A lysine on one helix of the target was the landmark of the site, meeting aromatic rings, an aspartate and a serine from the starting binder. The target was a nucleoside 2-deoxyribosyltransferase from Planctomycetia, and the binder was a three-helix miniprotein of 63 residues. Nothing was measured at the bench: all structures and outcomes were computed.

Target sequence: MRIFLAGIMQGSFREMELHSQEYRTRLKEMLEKYVPDSAVYDPFEKHTGSVNYSDELGKKVFLGHNYLCREMDVILAFIPEASMGTAVEIWEGNQHGAVVVSVSPLKKNWAVKFLSHVIYATLEELEEDIHSGRFVERVAEIRQKIGPKSDFGQNFGVPH

Starting binder: NDDELFLEFIRFLFRAFSRFYPKDFSGDPEEIFDFFKKFFSRNYPDEDSIRAFEKFFLEEFER

Structure prediction before any mutation:
């Protein structure tokens, strides 16, 4: 199960690194422990996200994350507040057959409401489901409903 | 400095691809690299990105 950790870091624009990075690390560890054969991608794992990129570099990095979202089985998005960047990530996942799982209080926001297959109100609710195995069950139920993902067997840049 | 930062981003993407493909495929670095090269070339067809990818290749496989 290829999982992209989408969403803004709560502290990245406020220079509050501890809580935002800690929750991502915790989620990654829980997913790797309780979700067999998971591969978790965190775009901020090595502090590669920077607000000081030139426009040229920022565009390449921004689009690169979106291109990677197209290849995922699951987009797991933390959306405590409205974010255009996160909305694009969940859109790319939704349009390319990913199961979109959001953690957000924004139940009436149309991007969250209509692009998410599962919405958890809090990180704690998500963590409980990861620990219990219910997260895997929910993802599997949605996968059955929306159909198979385009797999790694497709040739990139070469149509059949 | 942007060149070095983009090179680090290319390395980061390559590590992601190495984790996403099956183990029998990950046992052959050339096959993983071929998939990554196709992904990169499709999404970054501009001349500057191609040069950055070539530099990444030389550094990754020259030690």
């Amino acid at each position: 199960m290829r999982i992209f950790l989408a969403g803004i870091m709560q502290g990245s624009f406020r220079e509050m690194e501890l809580h935002s990075q800690e929750y991502r690390t915790r989620l990654k560890e829980m997913l790797e422990k309780y979700v067999p054969d998971s591969a978790v991608y965190d775009p901020f794992e090595k502090h590669t996200g920077s607000v000081n990129y030139s426009d040229e570099l920022g565009k390449k990095v921004f689009l690169g994350h979106n291109y990677l979202c197209r290849e995922m089985d699951v987009i797991l998005a933390f959306i405590p507040e409205a974010s255009m960047g996160t909305a694009v990530e969940i859109w790319e996942g939704n349009q390319h057959g990913a199961v979109v799982v959001s953690v957000s209080p924004l139940k009436k926001n149309w991007a969250v409401k209509f692009l998410s297959h599962v919405i958890y109100a809090t990180l704690e609710e998500l963590e409980e489901d990861i620990h219990s195995g219910r997260f895997v069950e929910r993802v599997a139920e949605i996968r059955q409903k929306i159909g198979p993902k385009s797999d790694f067997g497709q040739n990139f840049g070469v149509p059949h | 400095n942007d060149d070095e930062l983009f090179l680090e981003f290319i390395r980061f993407l390559f590590r992601a691809f190495s984790r996403f493909y099956p183990k029998d495929f990950s046992g052959d670095p050339e096959e993983i690299f071929d998939f990554f090269k196709k992904f990169f070339s499709r999404n970054y067809p501009d001349e500057d990105s191609i040069r950055a990818f070539e530099k990444f290749f030389l550094e990754e496989f020259e030690r």

That lysine was K60. The binder's first helix ran from its neighbourhood to the target strand carrying Y41, while the second helix lay against target Y67 and F156. Each variant was made from, and compared with, the best design so far, called the reference. All changes were in the binder.

The first variant was L13F/Y44M. L13 grazed target G64 and L68, while Y44, in a loop, rested on target K60 and Y67 and hydrogen-bonded to the backbone of K60 and G64. The predicted effect was strongly negative, and no reliable binding pose emerged. Methionine lacks tyrosine's ring and hydroxyl, a plausible cause, though the larger residue at 13 may have contributed.

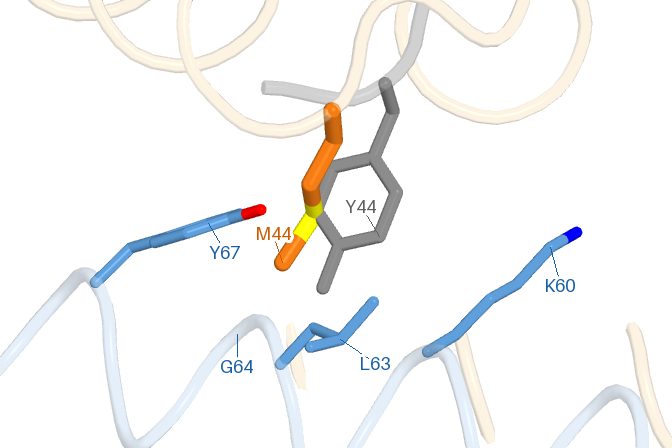
Y44M beside target K60, L63, G64 and Y67, with the old side chain gray, the new one orange and target residues blue. Only one of the repeated predictions is pictured each time, with dashes for its possible hydrogen bonds; the discussion ignores those that don't recur across predictions.

F9L/F20H replaced two rings on the first helix. F9 lay against target V61, G64 and H65, and F20 against target R2, A39, Y41, M72 and F152. This variant came out far behind in the prediction and could not be placed with confidence. Leucine may have covered the glycine less well than a flat ring, or histidine may have been too polar for its surroundings.

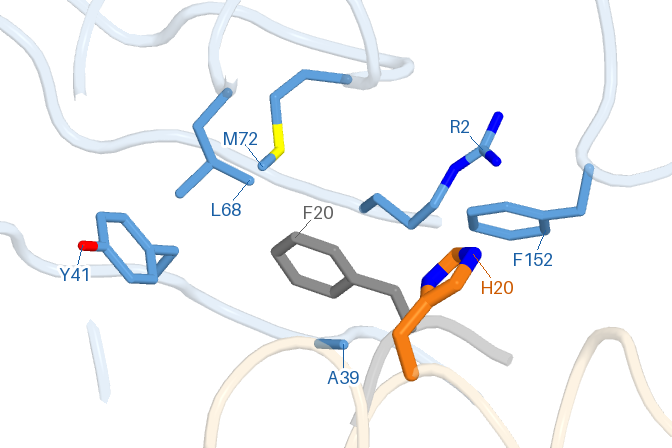
F20H, laid onto the earlier design's pose, near target R2, Y41, M72 and F152.

F12S removed a first-helix ring that leaned on target P43. It was expected to help, and became the reference. The serine only brushed target Y41 and H47, and binder F35 lost its contact with target F156. The contacts did not explain the gain, although a bulky residue here may have hindered the seating of the helix.

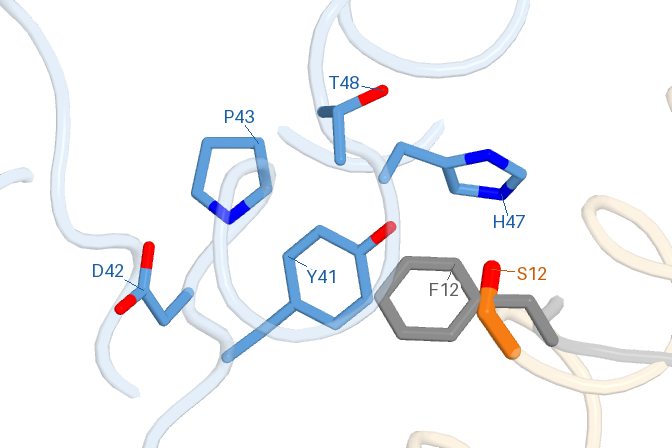
F12S near target Y41, P43 and H47.

Next came A16Q/R19Y, further along that helix. A16 sat on target Y41. R19 formed a salt bridge with target E32 and a hydrogen bond to the backbone of target V40, close to the target's positively charged K28. By the model, the variant was much less likely to bind, and its pose was uncertain. Losing the salt bridge was a likely cost, but the glutamine's part could not be separated.

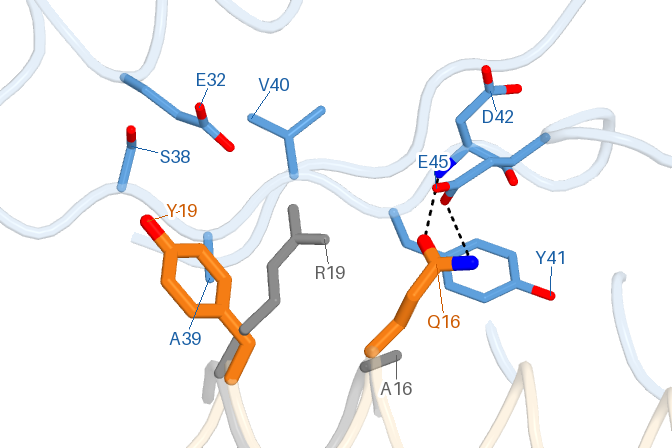
A16Q and R19Y near target E32, V40 and Y41.

L13A/N43D shortened a leucine that lightly touched target Y41 and L68, and added charge where second-helix N43 met target Y67. The pair was expected to hurt badly, and no dependable complex resulted. The leucine may have supported the binder's own packing, or a carboxylate may have been costly to shield from water against the tyrosine.

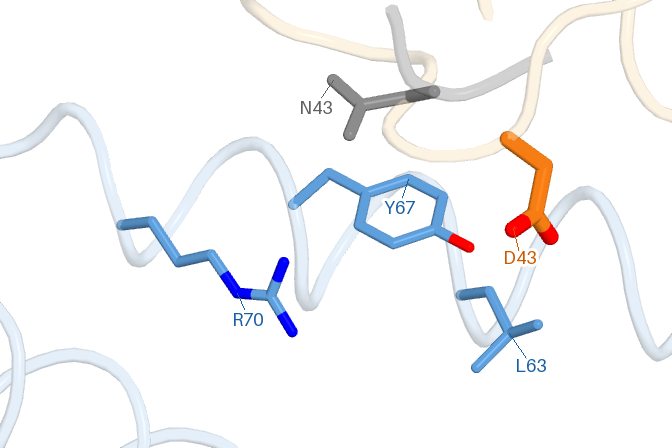
N43D, laid onto the earlier design's pose, near target L63, Y67 and R70.

S12W/R15W put two tryptophans on the first helix. S12 had skimmed target Y41 and H47, and R15 had stood near the like charge of target K46. The variant came out behind in the prediction. W12 pressed against target Y41 and K46, W15 grazed target K28, and binder F20 and F35 gained contacts with target Y41 and F156, respectively. The added contact did not pay, perhaps because bulk had returned to position 12.

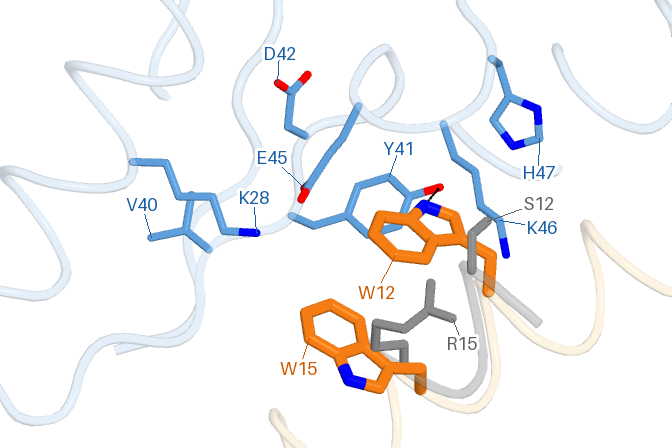
S12W and R15W near target K28, Y41 and K46.

L5V/D46E made two conservative changes. L5, on the first helix, touched target Y53 and L57, and loop residue D46 formed a salt bridge with target K60. The predicted effect was negative. V5 kept both partners, but E46 found no lasting one, and binder D48 paired with the lysine instead. Binder L13 gained target L68, while binder F6 lost target L57. The shorter valine may have loosened the packing at this end of the helix.

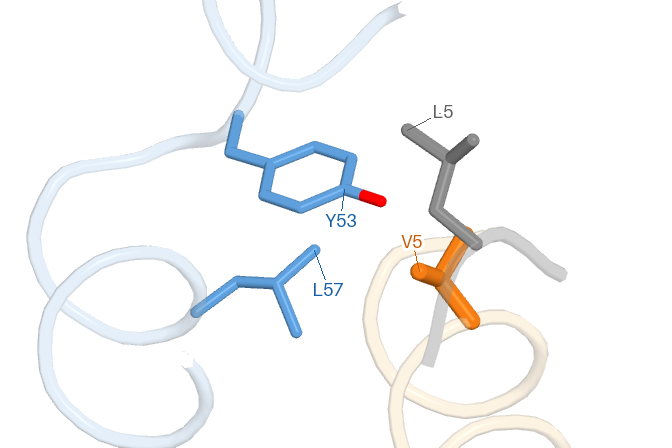
L5V beside target Y53 and L57.

S26G/F39W changed a loop serine with no stable target contact and a second-helix ring lying on target Y67, L68 and E71. This variant came out ahead in the prediction, and both changes were carried forward. W39 rested on Y67 and E71 and hydrogen-bonded to the glutamate. An indole has an NH donor that phenylalanine lacks, which probably suited this partly polar patch, though the glycine may also have eased the loop.

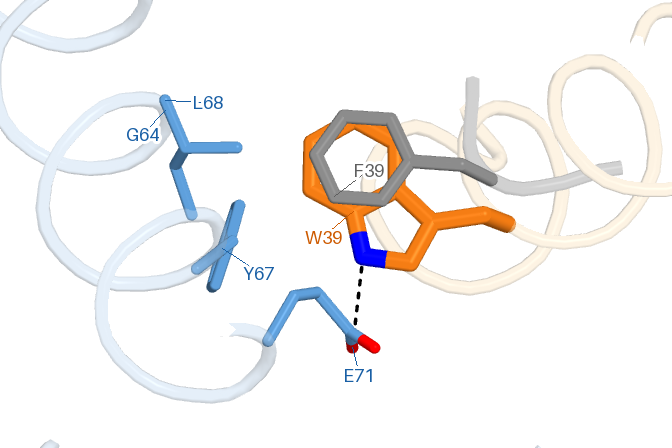
F39W beside target G64, Y67, L68 and E71.

In S12I/F17E, both on the first helix, the serine had been just within reach of target Y41 and the phenylalanine had covered target L68. The model made binding far less likely. I12 met target Y41 and K46, E17 hardly reached target L68 and E71, and binder R19 lost its salt bridge to target E32 and its contact with target A39. An acid beside a leucine and another acid was probably unfavourable, and enlarging position 12 may have added to the cost.

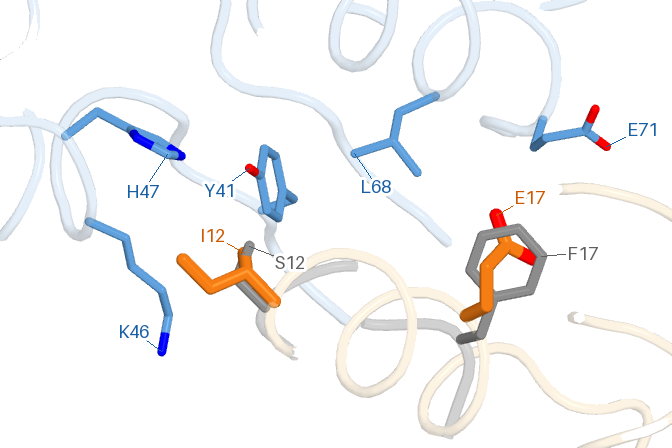
S12I and F17E near target Y41, K46, L68 and E71.

D2T/L13F altered the start and middle of the first helix. D2 hydrogen-bonded to target S54 and touched target L57, while L13 brushed target Y41 and L68. A large negative effect was predicted. T2 kept only faint contact with the aspartate's partners, and F13 lay against target G64 and L68. Either the lost hydrogen bond or crowding by the new ring could have been responsible.

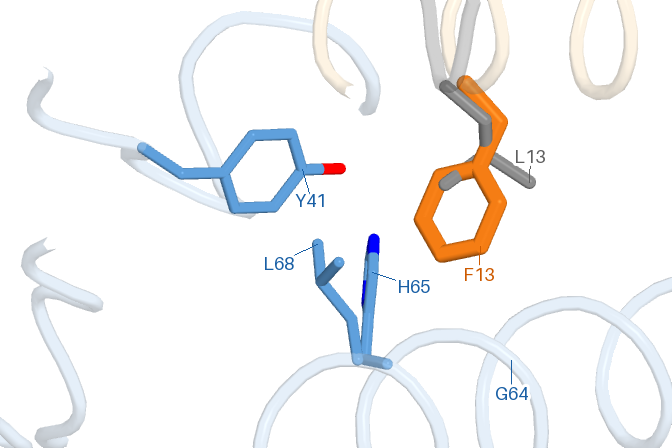
L13F near target Y41, G64, H65 and L68.

F6Y/A16G added a hydroxyl to the first-helix ring on target L57 and K60, and removed the methyl group on target Y41. The variant fell far behind in the prediction, with no trustworthy pose. Glycine tends to destabilize helices, and a hydroxyl is costly to bury without a partner, so either change might have done the damage.

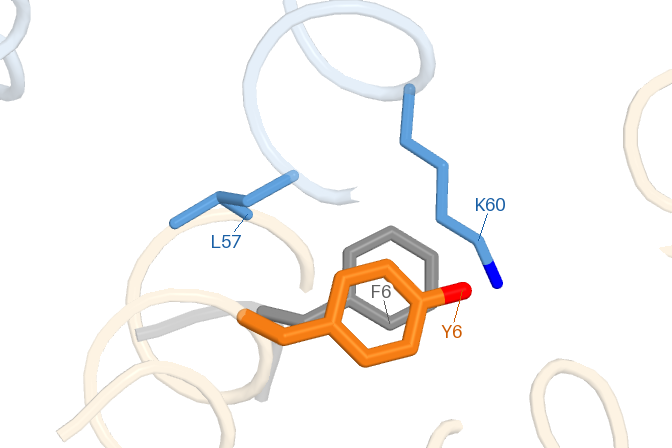
F6Y beside target L57 and K60.

D2V alone replaced the aspartate that bonded to target S54 and touched target L57. The predicted effect was about neutral, and the reference stayed. Valine merely skimmed target S54, E56 and L57. The hydrogen bond thus seemed dispensable, which made L13F the likelier source of trouble in D2T/L13F.

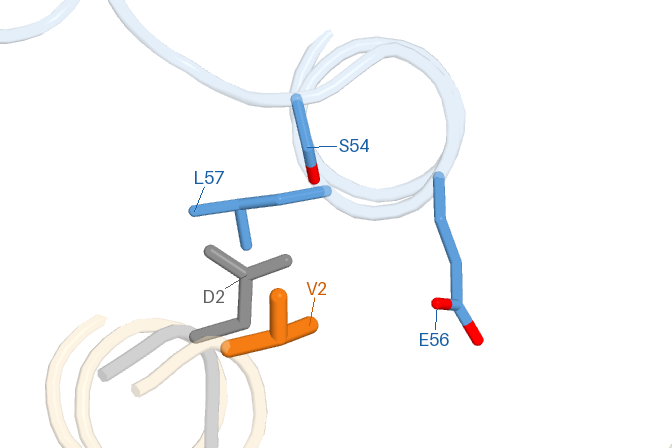
D2V near target S54, E56 and L57.

F9D/F35Y exchanged the ring on target V61, G64 and H65 for an acid, and added a hydroxyl to a second-helix ring that grazed target E71. Together they were expected to hurt. D9 hydrogen-bonded to target H47, Y35 bonded to target E71 and met target F156 and G157, and binder S12 reached target K46. The new bonds probably failed to repay the loss of nonpolar cover on the target helix.

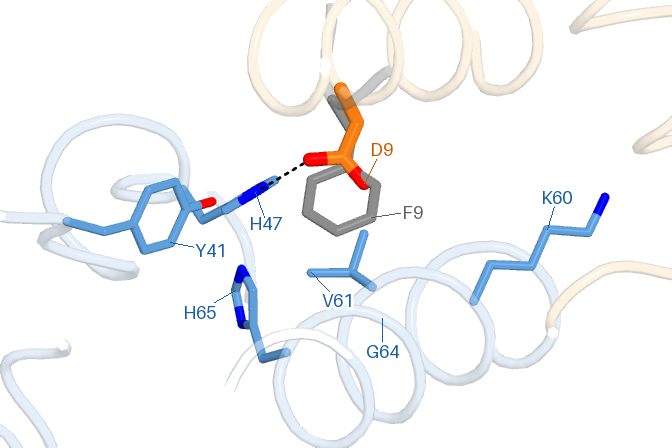
F9D near target H47, V61, G64 and H65.

F20M/K38R changed the ring then touching target R2, A39 and M72, along with a second-helix lysine that had no persistent partner. By the model, this variant was more likely to bind, and it became the reference. M20 fitted against target R2, L68 and M72, and R38 lay on target F156. Flexible methionine may have followed the surface better, and arginine's flat end suits aromatic rings, but neither change was tested alone.

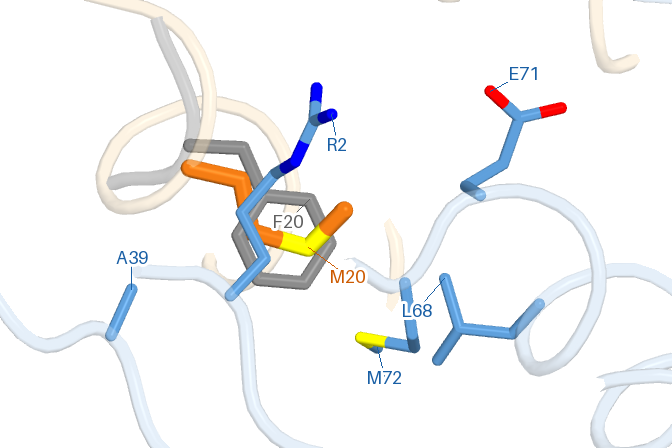
F20M near target R2, A39, L68 and M72.

A16M/L58R enlarged the alanine on target Y41 and replaced a third-helix leucine that made no regular target contact. The variant came out roughly level in the prediction and was not kept. M16 spread over target A39, V40, Y41 and M72, and binder M20 gained target E71, but binder Y21 lost its hydrogen bond to target R2. Gains and losses may have cancelled. Position 16 apparently had room, so size alone was unlikely to explain the A16Q/R19Y result.

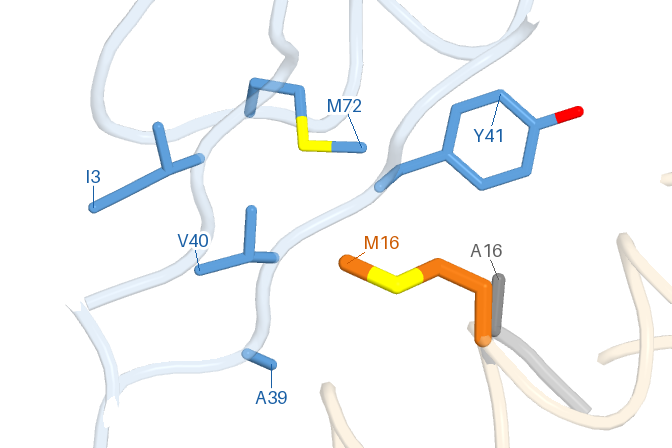
A16M beside target A39, V40, Y41 and M72.

D24K/Y44E reversed a first-helix charge next to target V158 and replaced the tyrosine that engaged target K60, G64 and Y67. These changes were expected to hurt severely, and the binder had no convincing placement. Glutamate could neither supply a ring nor donate a hydrogen bond to the backbone, a likely problem given the earlier variant lacking Y44, although the charge reversal may also have mattered.

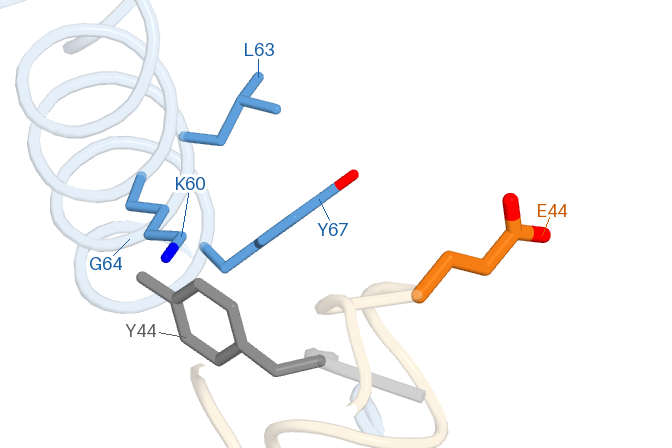
Y44E beside target K60, L63, G64 and Y67.

Y21K/D24E changed two residues late in the first helix. Both touched target V158, and Y21 also lay on target R2 and hydrogen-bonded to it and to target E71. The predicted effect was negative. Neither new residue held a target contact, binder M20 lost target L68, and binder K23 lost its salt bridge with target D37. The tyrosine had probably secured this end of the helix by linking two oppositely charged target residues.

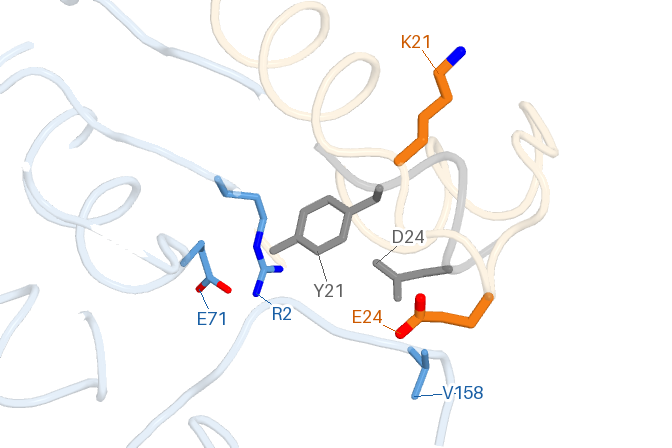
Y21K and D24E near target R2, E71 and V158.

The best design overall carried F12S/F20M/S26G/K38R/F39W. It came out far ahead of the starting binder in the prediction, with a confidently modelled interface.

Final binder: NDDELFLEFIRSLFRAFSRMYPKDFGGDPEEIFDFFKRWFSRNYPDEDSIRAFEKFFLEEFER

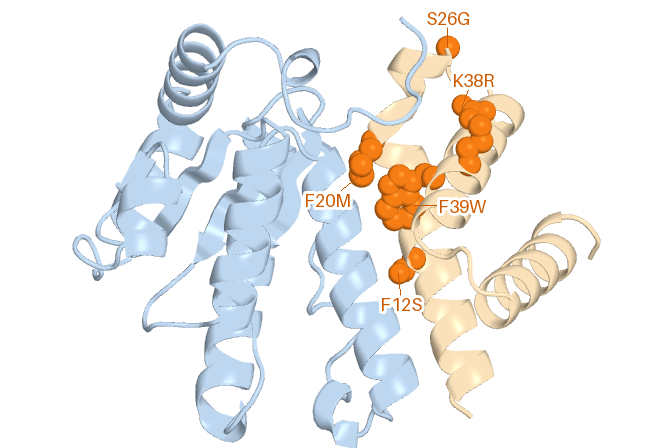
The final complex, with the target pale blue, the binder pale orange and side chains that differ from the start as orange spheres.

The predictions favoured a binder that covered the target surface from Y53 to L68 with nonpolar side chains: leucine at 5 and phenylalanine at 6, 9 and 17. Where the surface turned polar, they favoured rings that also form hydrogen bonds, with binder Y44 on the backbone of target K60 and G64, binder W39 on target E71, and binder Y21 between target R2 and E71. The preferred design also had arginine at 19 facing target E32, methionine at 20 near target L68 and M72, and arginine at 38 on target F156.

Position 12 did best with a small serine and position 13 with leucine, whereas position 2 tolerated valine and position 16 methionine. The changes to avoid were bulk at 12, acids in place of the rings at 9, 17 and 44 or the asparagine at 43, and possibly glycine at 16. Because most changes came in pairs, these preferences remained inferences, and only F12S showed a predicted gain on its own.